# A minibinder for the strand edge of an AraC family domain

A tryptophan lay on one strand of the target, with a histidine from the starting binder resting against it. The target was an AraC family ligand binding domain-containing protein from Bacillota, and the sequence used may cover just one domain of it. Structures and outcomes were computed, not measured: each replacement's effect was inferred from how a model rated the predicted interface.

Target sequence: MEDAYVLQLRNRNFSDFYLCFCGYAKCEPLHNFGPAVRPNYLIHLILEGKGKYIVDNNRYELEAGQGFLIEPEIQTFYEADKENPWTYLWIGFAGTRAKEYLEEIGLGNGRKTFCCSHLPELKLMLVNILKRNTYSLENEFLRQSFLYSLVP

Starting binder, 63 residues: QELSAKEIAEQAAKEHGGKNSKVFVIIVDEDDPKGEAFLPNSDEELSDEEIRKQFLEELKKIE

Predicted structure:
């Protein structure tokens, strides 16, 4: 079952670093998106399977344990593998300090892919965030805590 | 120029769904604390509450 679960946030009580949306999907073979640009940062984390990511005329073949970064207004394309399509989660965020924070952990400025050793923990945290799918100040702070946990 | 909740949900379904997939979208809005739930790729006519119930049930399967 190739299903997707998306949480989209319309409120922004924060200006420097905040979550815009997140989700989880098990992709169909050859599922793709792009070429496209967007106004926010987006990180995809690959839980299973494989696919390809194209940005700045570079092609990356990626698999479980890896992730990729999409930056504002940069054209990207991605596609799940035909035989072993990826399952991924994604985290969309923005803010006046988002670029600075990504640079502190070595992302951006040419580095568009990375390895992630904490995927099982991040998956559980994301599922928890997806379950908290209403507005409340408590839920908003929990979402912020999740976002900050990605920086260290 | 703001998109409606329905337009946002359709956009998410376009990015993340295929022809044979369900895309569950929940919109969280400070001005509407319950928010809105959508299942844009489904032929089923489900209420907001039914969509939310399925969303939570499916999340238990991927934990």
């Amino acid at each position: 079952m190739e299903d997707a679960y998306v949480l989209q946030l319309r409120n922004r009580n924060f200006s420097d670093f905040y979550l815009c949306f997140c989700g989880y999907a098990k992709c169909e073979p050859l599922h793709n998106f792009g070429p496209a640009v967007r106004p926010n940062y987006l990180i995809h984390l690959i839980l299973e399977g494989k696919g390809k990511y194209i940005v700045d005329n570079n092609r990356y073949e990626l698999e479980a344990g890896q992730g990729f970064l999409i930056e504002p207004e940069i054209q990207t394309f991605y596609e799940a593998d035909k035989e072993n399509p990826w399952t991924y989660l994604w985290i969309g965020f923005a803010g006046t300090r988002a670029k600075e924070y990504l640079e502190e952990i070595g992302l951006g400025n040419g580095r568009k892919t990375f390895c992630c050793s904490h995927l099982p923990e991040l998956k559980l945290m994301l599922v928890n965030i997806l379950k908290r799918n209403t507005y409340s100040l408590e839920n908003e702070f929990l979402r912020q805590s999740f976002l900050y946990s990605l920086v260290p | 120029q703001e998109l409606s909740a329905k337009e946002i949900a359709e956009q998410a379904a376009k990015e993340h769904g295929g022809k044979n997939s369900k895309v569950f979208v929940i919109i969280v809005d400070e001005d509407d604390p319950k928010g809105e739930a959508f299942l844009p790729n489904s032929d089923e006519e489900l209420s907001d509450e039914e969509i939310r119930k399925q969303f939570l049930e499916e999340l238990k399967k991927i934990e």

The binder's first strand, Lys22 to Val28, paired through its backbone with target Ala4 to Arg10. Its first helix reached target Phe33, Arg38, Tyr78 and the tryptophan, Trp90, while its second helix lay against target Tyr5, Leu130 and Lys131. Each mutant was made from the best design so far, called the reference, and compared with it.

## The first helix and the paired strand

H16Y changed a residue at the end of the binder's first helix, where the histidine had touched only target Trp90. The mutant was predicted to bind better and became the reference. Tyr16 stayed against Trp90, reached target Tyr88 and His44, and formed a hydrogen bond with the latter. Its longer, hydroxyl-tipped side chain probably filled this aromatic patch more completely.

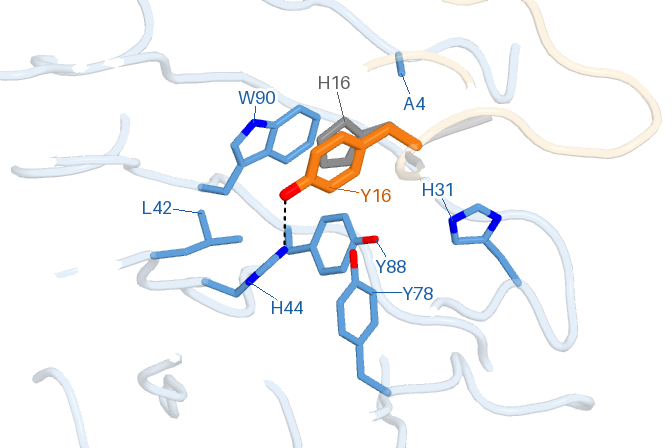
H16Y, with the old side chain in gray, the new one in orange, and target residues including His44, Tyr88 and Trp90 in blue. Dashes in these pictures mark polar contacts in a single prediction; a bond that most other predictions lack is treated as absent in the text.

S4K and V28A came together. Binder Ser4 had only grazed target Arg10, whereas Val28, on the paired strand, had nestled among target Leu7, Leu9 and Asn133 to Tyr135. Predicted affinity was about the same, so the reference stood. Ala28 retained only the Thr134 packing but kept its backbone hydrogen bonds to target Gln8 and Arg10, suggesting that strand pairing mattered more here than side-chain coverage.

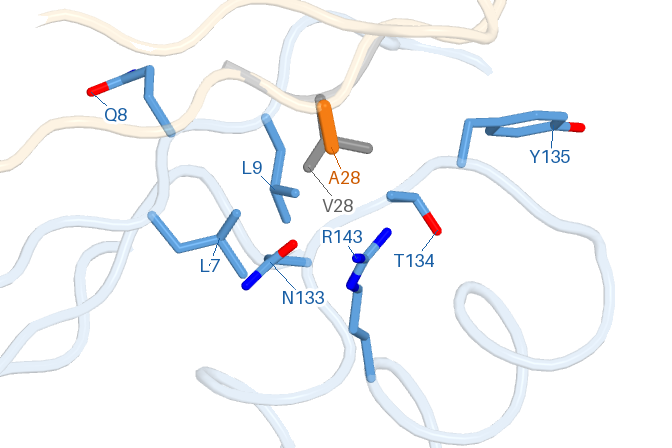
V28A beside target Leu7, Leu9, Thr134 and Tyr135.

E15D and E30D each shortened a binder glutamate. Glu15, on the first helix, had formed a salt bridge with target Arg38, hydrogen-bonded to Tyr78 and leaned on Phe33. Glu30, in a loop, had touched target Asn13 and Tyr135. This mutant scored below the reference. Asp15 lost Arg38 and Tyr78, and neighbouring binder Tyr16 lost His44 and Tyr88. Asp30 exchanged its Asn13 hydrogen bond for a salt bridge with target Arg12. Aspartate may have been too short at position 15, though neither replacement was tested alone.

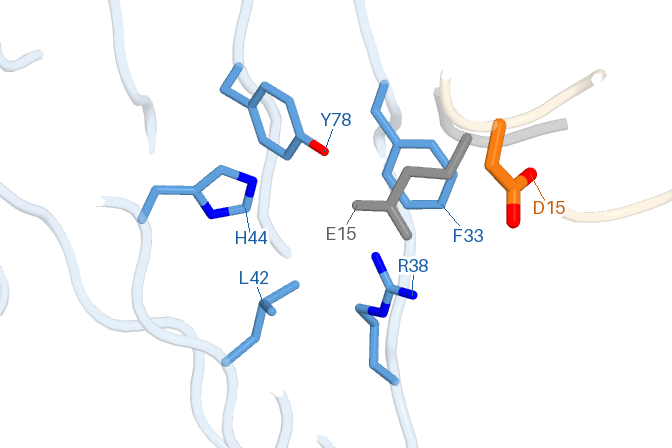
E15D with target Phe33, Arg38 and Tyr78.

E15A removed the carboxylate facing target Arg38 and Tyr78, and R52S replaced a second-helix arginine that had hydrogen-bonded to target Asn133. Predicted affinity decreased sharply. Ala15 kept only the Phe33 contact and a backbone hydrogen bond to target His31, while Ser52 had no lasting partner. Either loss of polar contacts could have contributed.

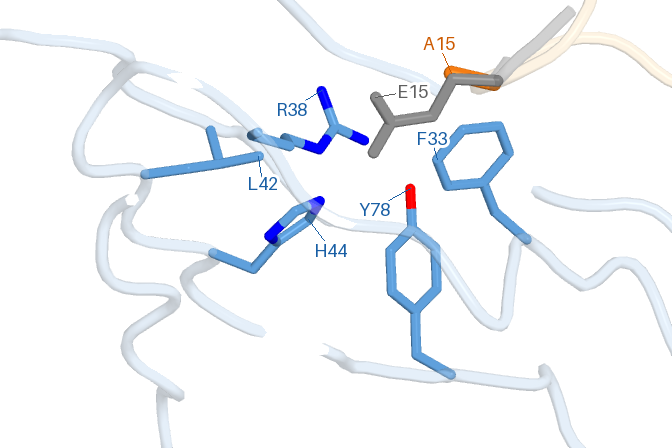
E15A near target Phe33, Arg38 and Tyr78.

## The chain ends and the second helix

The next mutant carried I27A and E63Q. Binder Ile27, on the paired strand, had lain against target Gln8 and Arg10, and the terminal Glu63 had touched target Val127 and formed a salt bridge with Lys131. The pair outperformed the reference in silico, and both were carried forward. Ala27 still met Gln8, Gln63 merely brushed target Lys123, and binder Ala5 and Val25 gained contacts with Gln8. A smaller residue at 27 may have let the first helix settle closer, but the gain could not be assigned to either replacement.

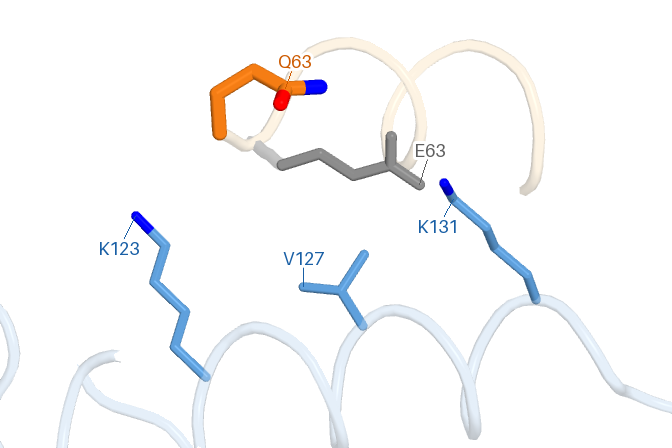
E63Q alongside target Lys123, Val127 and Lys131.

A5E placed an acid early in the binder's first helix, where the alanine's backbone had hydrogen-bonded to target Gln8. The mutant scored about level with the reference and was not kept. Glu5 lacked that bond and only skimmed target Arg10, so the nearby opposite charge apparently offered little.

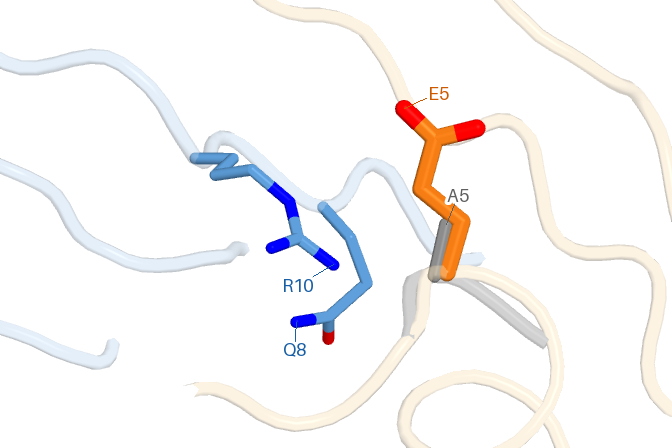
A5E near target Gln8 and Arg10.

P33W altered a binder loop proline whose backbone had hydrogen-bonded to target Tyr135, and F55D replaced a second-helix ring seated on target Tyr5, Val6 and Leu130. The mutant was predicted to bind far worse. It could not be placed reliably on the target, leaving no new contacts to interpret. Burying a charge on a hydrophobic patch is generally costly, but the bulky tryptophan could also have disturbed the loop.

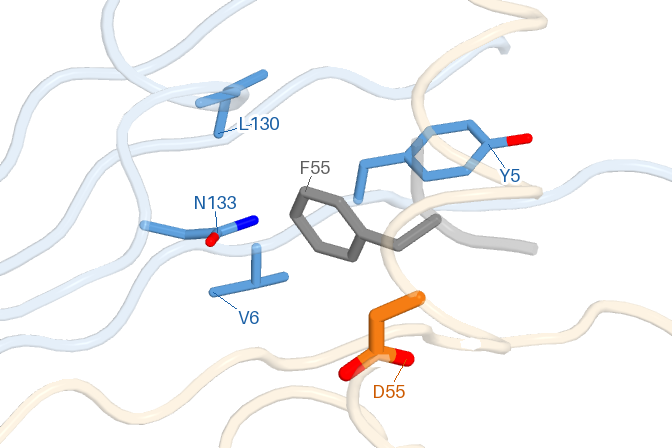
F55D with target Tyr5, Val6 and Leu130.

P40V and L56D were tried as a pair. Pro40, on the binder's second strand, had made no persistent target contact, and Leu56, on its second helix, had rested on target Lys131. Predicted affinity increased, making this the new reference. Val40 remained out of contact, Asp56 hydrogen-bonded to target Asn133, and binder Lys22 gained a salt bridge with target Asp3. A polar residue may have suited this rim, or valine may have made a more regular strand than proline.

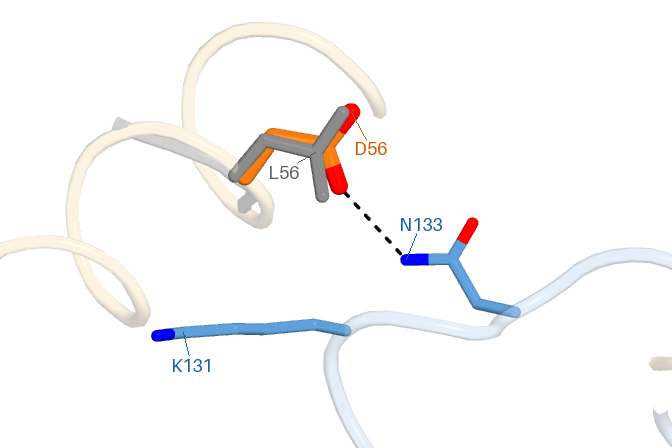
L56D beside target Lys131 and Asn133.

## The polar rim and the aromatic patches

D31N neutralized a binder loop aspartate that had formed a salt bridge with target Arg12. Little changed in predicted affinity, and the reference was retained. Asn31 still lay against Arg12 without the charge pairing, which suggested that this salt bridge contributed little, as is common where water competes for charged groups.

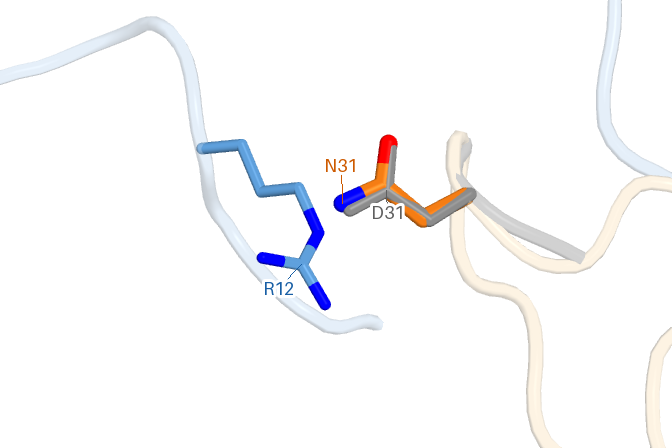
D31N next to target Arg12.

E15L and F55E altered both binder helices. Glu15 had engaged target His31, Phe33, Arg38 and Tyr78, and Phe55 had covered target Tyr5, Val6 and Leu130. The mutant scored far below the reference. Leu15 touched only Phe33, and Glu55 only Tyr5. Both looked mismatched, with a hydrocarbon facing polar partners and an acid facing a greasy surface, although their separate costs were unknown.

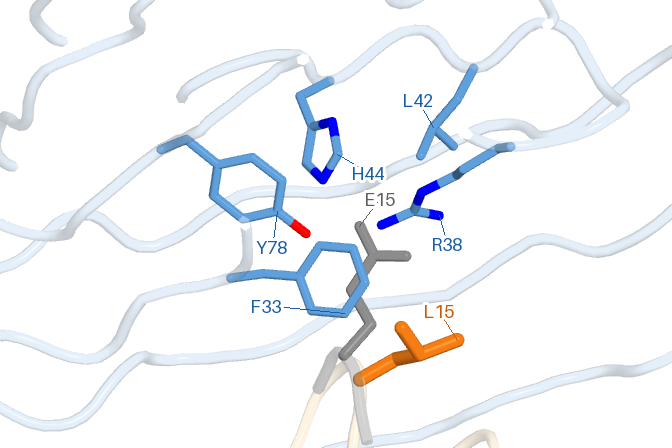
E15L with target Phe33, Arg38 and Tyr78.

D56N swapped an acid for an amide where the binder's second helix had hydrogen-bonded to target Asn133. The two designs performed alike in silico, so Asp56 stayed. Asn56 bonded to the same partner, implying that a negative charge was not needed there.

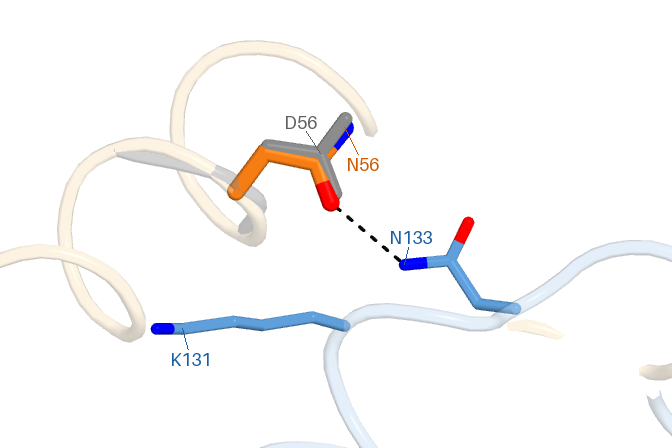
D56N near target Lys131 and Asn133.

Y16H restored the binder's original histidine in place of the tyrosine that had contacted target His44, Tyr88 and Trp90. A large decrease in predicted affinity followed. His16 reached only Trp90, and the first helix also lost its backbone hydrogen bonds to target Gln8. This single reversal supported the value of tyrosine, which perhaps helped to position the whole helix.

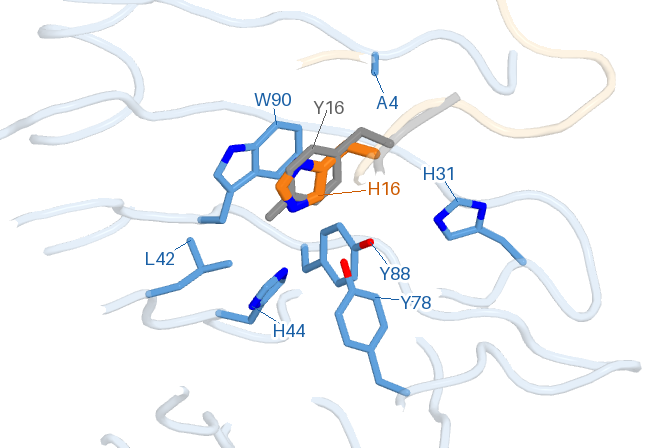
Y16H among target His44, Tyr88 and Trp90.

## The connecting loop, the strand and their neighbours

G18N added a side chain in the loop between the binder's first helix and first strand, where glycine had lightly brushed target Glu28 and His31. The mutant underperformed the reference in silico. Asn18 pressed against Glu28, but the backbone of binder Lys19 to Ser21 lost its hydrogen bonds to that residue. Glycine probably permitted a turn that aimed those backbone groups at the carboxylate.

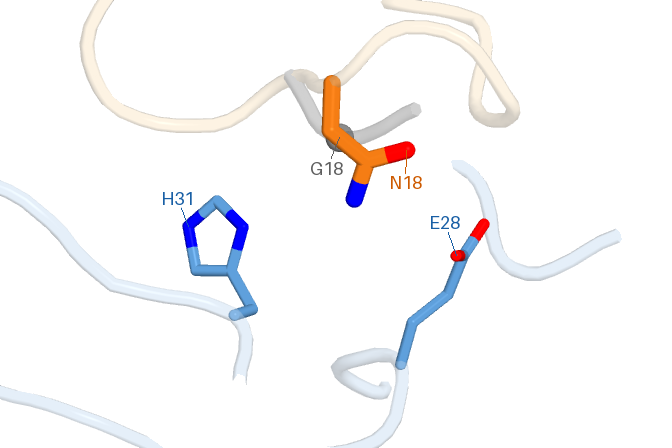
G18N beside target Glu28 and His31.

V28W and L59Y enlarged two binder residues. Val28 had paired with the backbone of target Gln8 and Arg10 and touched Leu9 and Asn133 to Tyr135. Leu59, on the second helix, had met target Tyr5, Leu130 and Lys131. The mutant was predicted to bind much worse. Trp28 kept the side-chain contacts but lost the backbone pairing, and Tyr59 lost Tyr5. Since alanine at 28 had preserved the pairing, tryptophan's bulk may have pried the strands apart, though L59Y could have shared the blame.

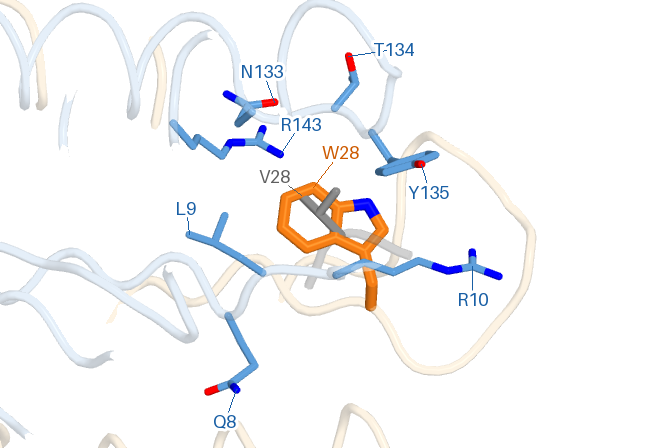
V28W with target Gln8, Leu9, Arg10 and Tyr135.

K22P and D31S each replaced a salt-bridging binder residue. Lys22, at the start of the strand, had engaged target Asp3, and Asp31 had engaged target Arg12. Predicted affinity decreased. Pro22 still touched Asp3 and paired with target Ala4, but lost both the salt bridge and a backbone hydrogen bond to Asp3. Ser31 made no regular contact. Proline, which lacks an amide hydrogen, seemed the likelier cause because removing the charge at 31 had been tolerated, but it was not tested alone.

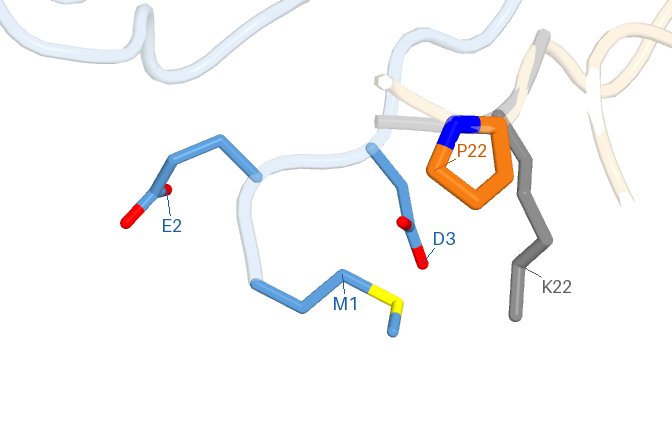
K22P near target Met1, Glu2 and Asp3.

F24Y added a hydroxyl to a binder strand residue that had lain against target Asp3 and Tyr5 and paired with Ala4 and Val6. It was predicted to bind about equally well and was not adopted. Binder Tyr24 reproduced those contacts, and its hydroxyl apparently found nothing useful to do.

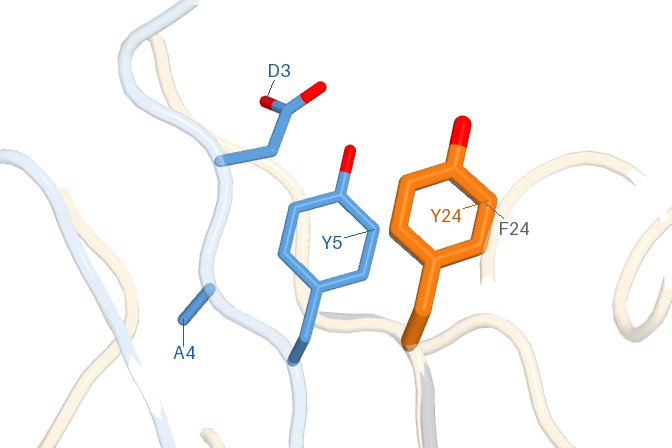
F24Y alongside target Asp3, Ala4 and Tyr5.

E15M changed only the binder glutamate that had bonded to target Arg38 and Tyr78. This mutant scored below the reference. Met15 held on to target Phe33 and the backbone hydrogen bond to His31, but lost Arg38 and Tyr78. Methionine offers similar reach without charge, so the result pointed to the carboxylate itself as useful.

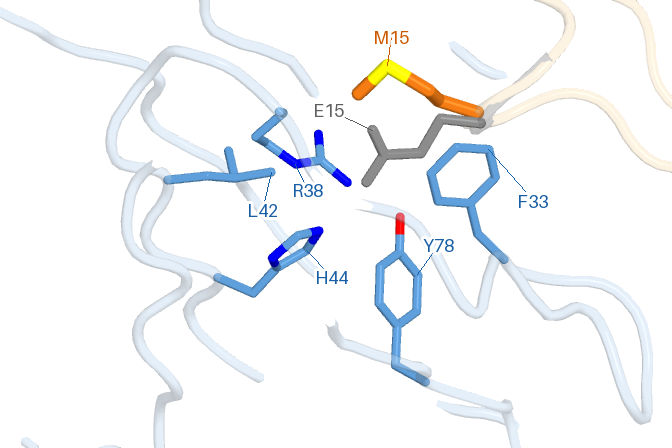
E15M beside target Phe33, Arg38 and Tyr78.

S21K was combined with D56H. In the binder, loop residue Ser21 had touched target Glu2 and hydrogen-bonded to Glu28 through both backbone and hydroxyl, while Asp56 had bonded to target Asn133. In silico, the mutant underperformed by a wide margin. Lys21 left Glu28 to lie along target Glu2 to Ala4 and bond to the backbone of Lys26, and His56 scarcely reached target Lys131. Small hydrogen-bonding residues may have fitted these sites better, but the two effects were not separated.

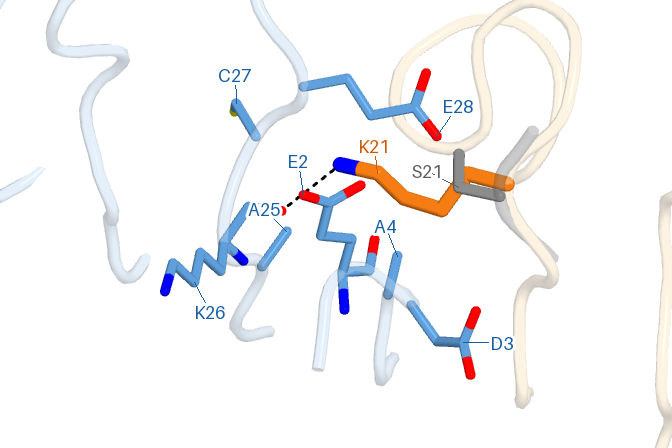
S21K with target Glu2, Asp3, Ala4, Lys26 and Glu28.

## The whole interface

The best design was the reference established by P40V and L56D, which also carried H16Y, I27A and E63Q. It was predicted to bind far better than the starting binder, and its interface was modelled with confidence.

Final sequence: QELSAKEIAEQAAKEYGGKNSKVFVIAVDEDDPKGEAFLVNSDEELSDEEIRKQFDEELKKIQ

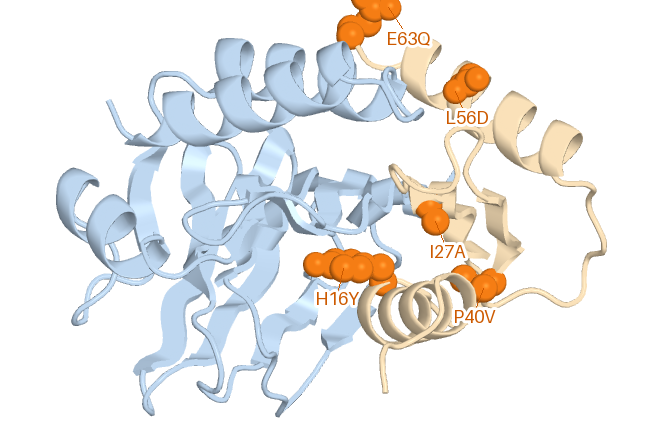
The final complex, with the target in pale blue, the binder in pale orange and side chains that differ from the start as orange spheres.

The predictions favored a binder strand, residues 22 to 28, with unbroken backbone pairing to target Ala4 through Arg10. Phenylalanine or tyrosine served at binder position 24, and valine or alanine at 28. Mutants containing proline at 22 or tryptophan at 28 lost backbone bonds and scored lower.

On the binder's first helix, the clearest preferences were tyrosine at 16, for target His44, Tyr88 and Trp90, and glutamate at 15, for target Arg38 and Tyr78. The following loop did best with glycine at 18 and probably serine at 21, keeping its hydrogen bonds to target Glu28.

On the second helix, paired replacements suggested keeping hydrophobic Phe55 and Leu59 against target Tyr5 and Leu130. Aspartate and asparagine served equally at binder position 56, and the charge at 31 appeared dispensable. Overall, the predictions favored designs that avoided an acid at 55, a shorter or uncharged residue at 15, and added bulk in the connecting loop or at the end of the paired strand.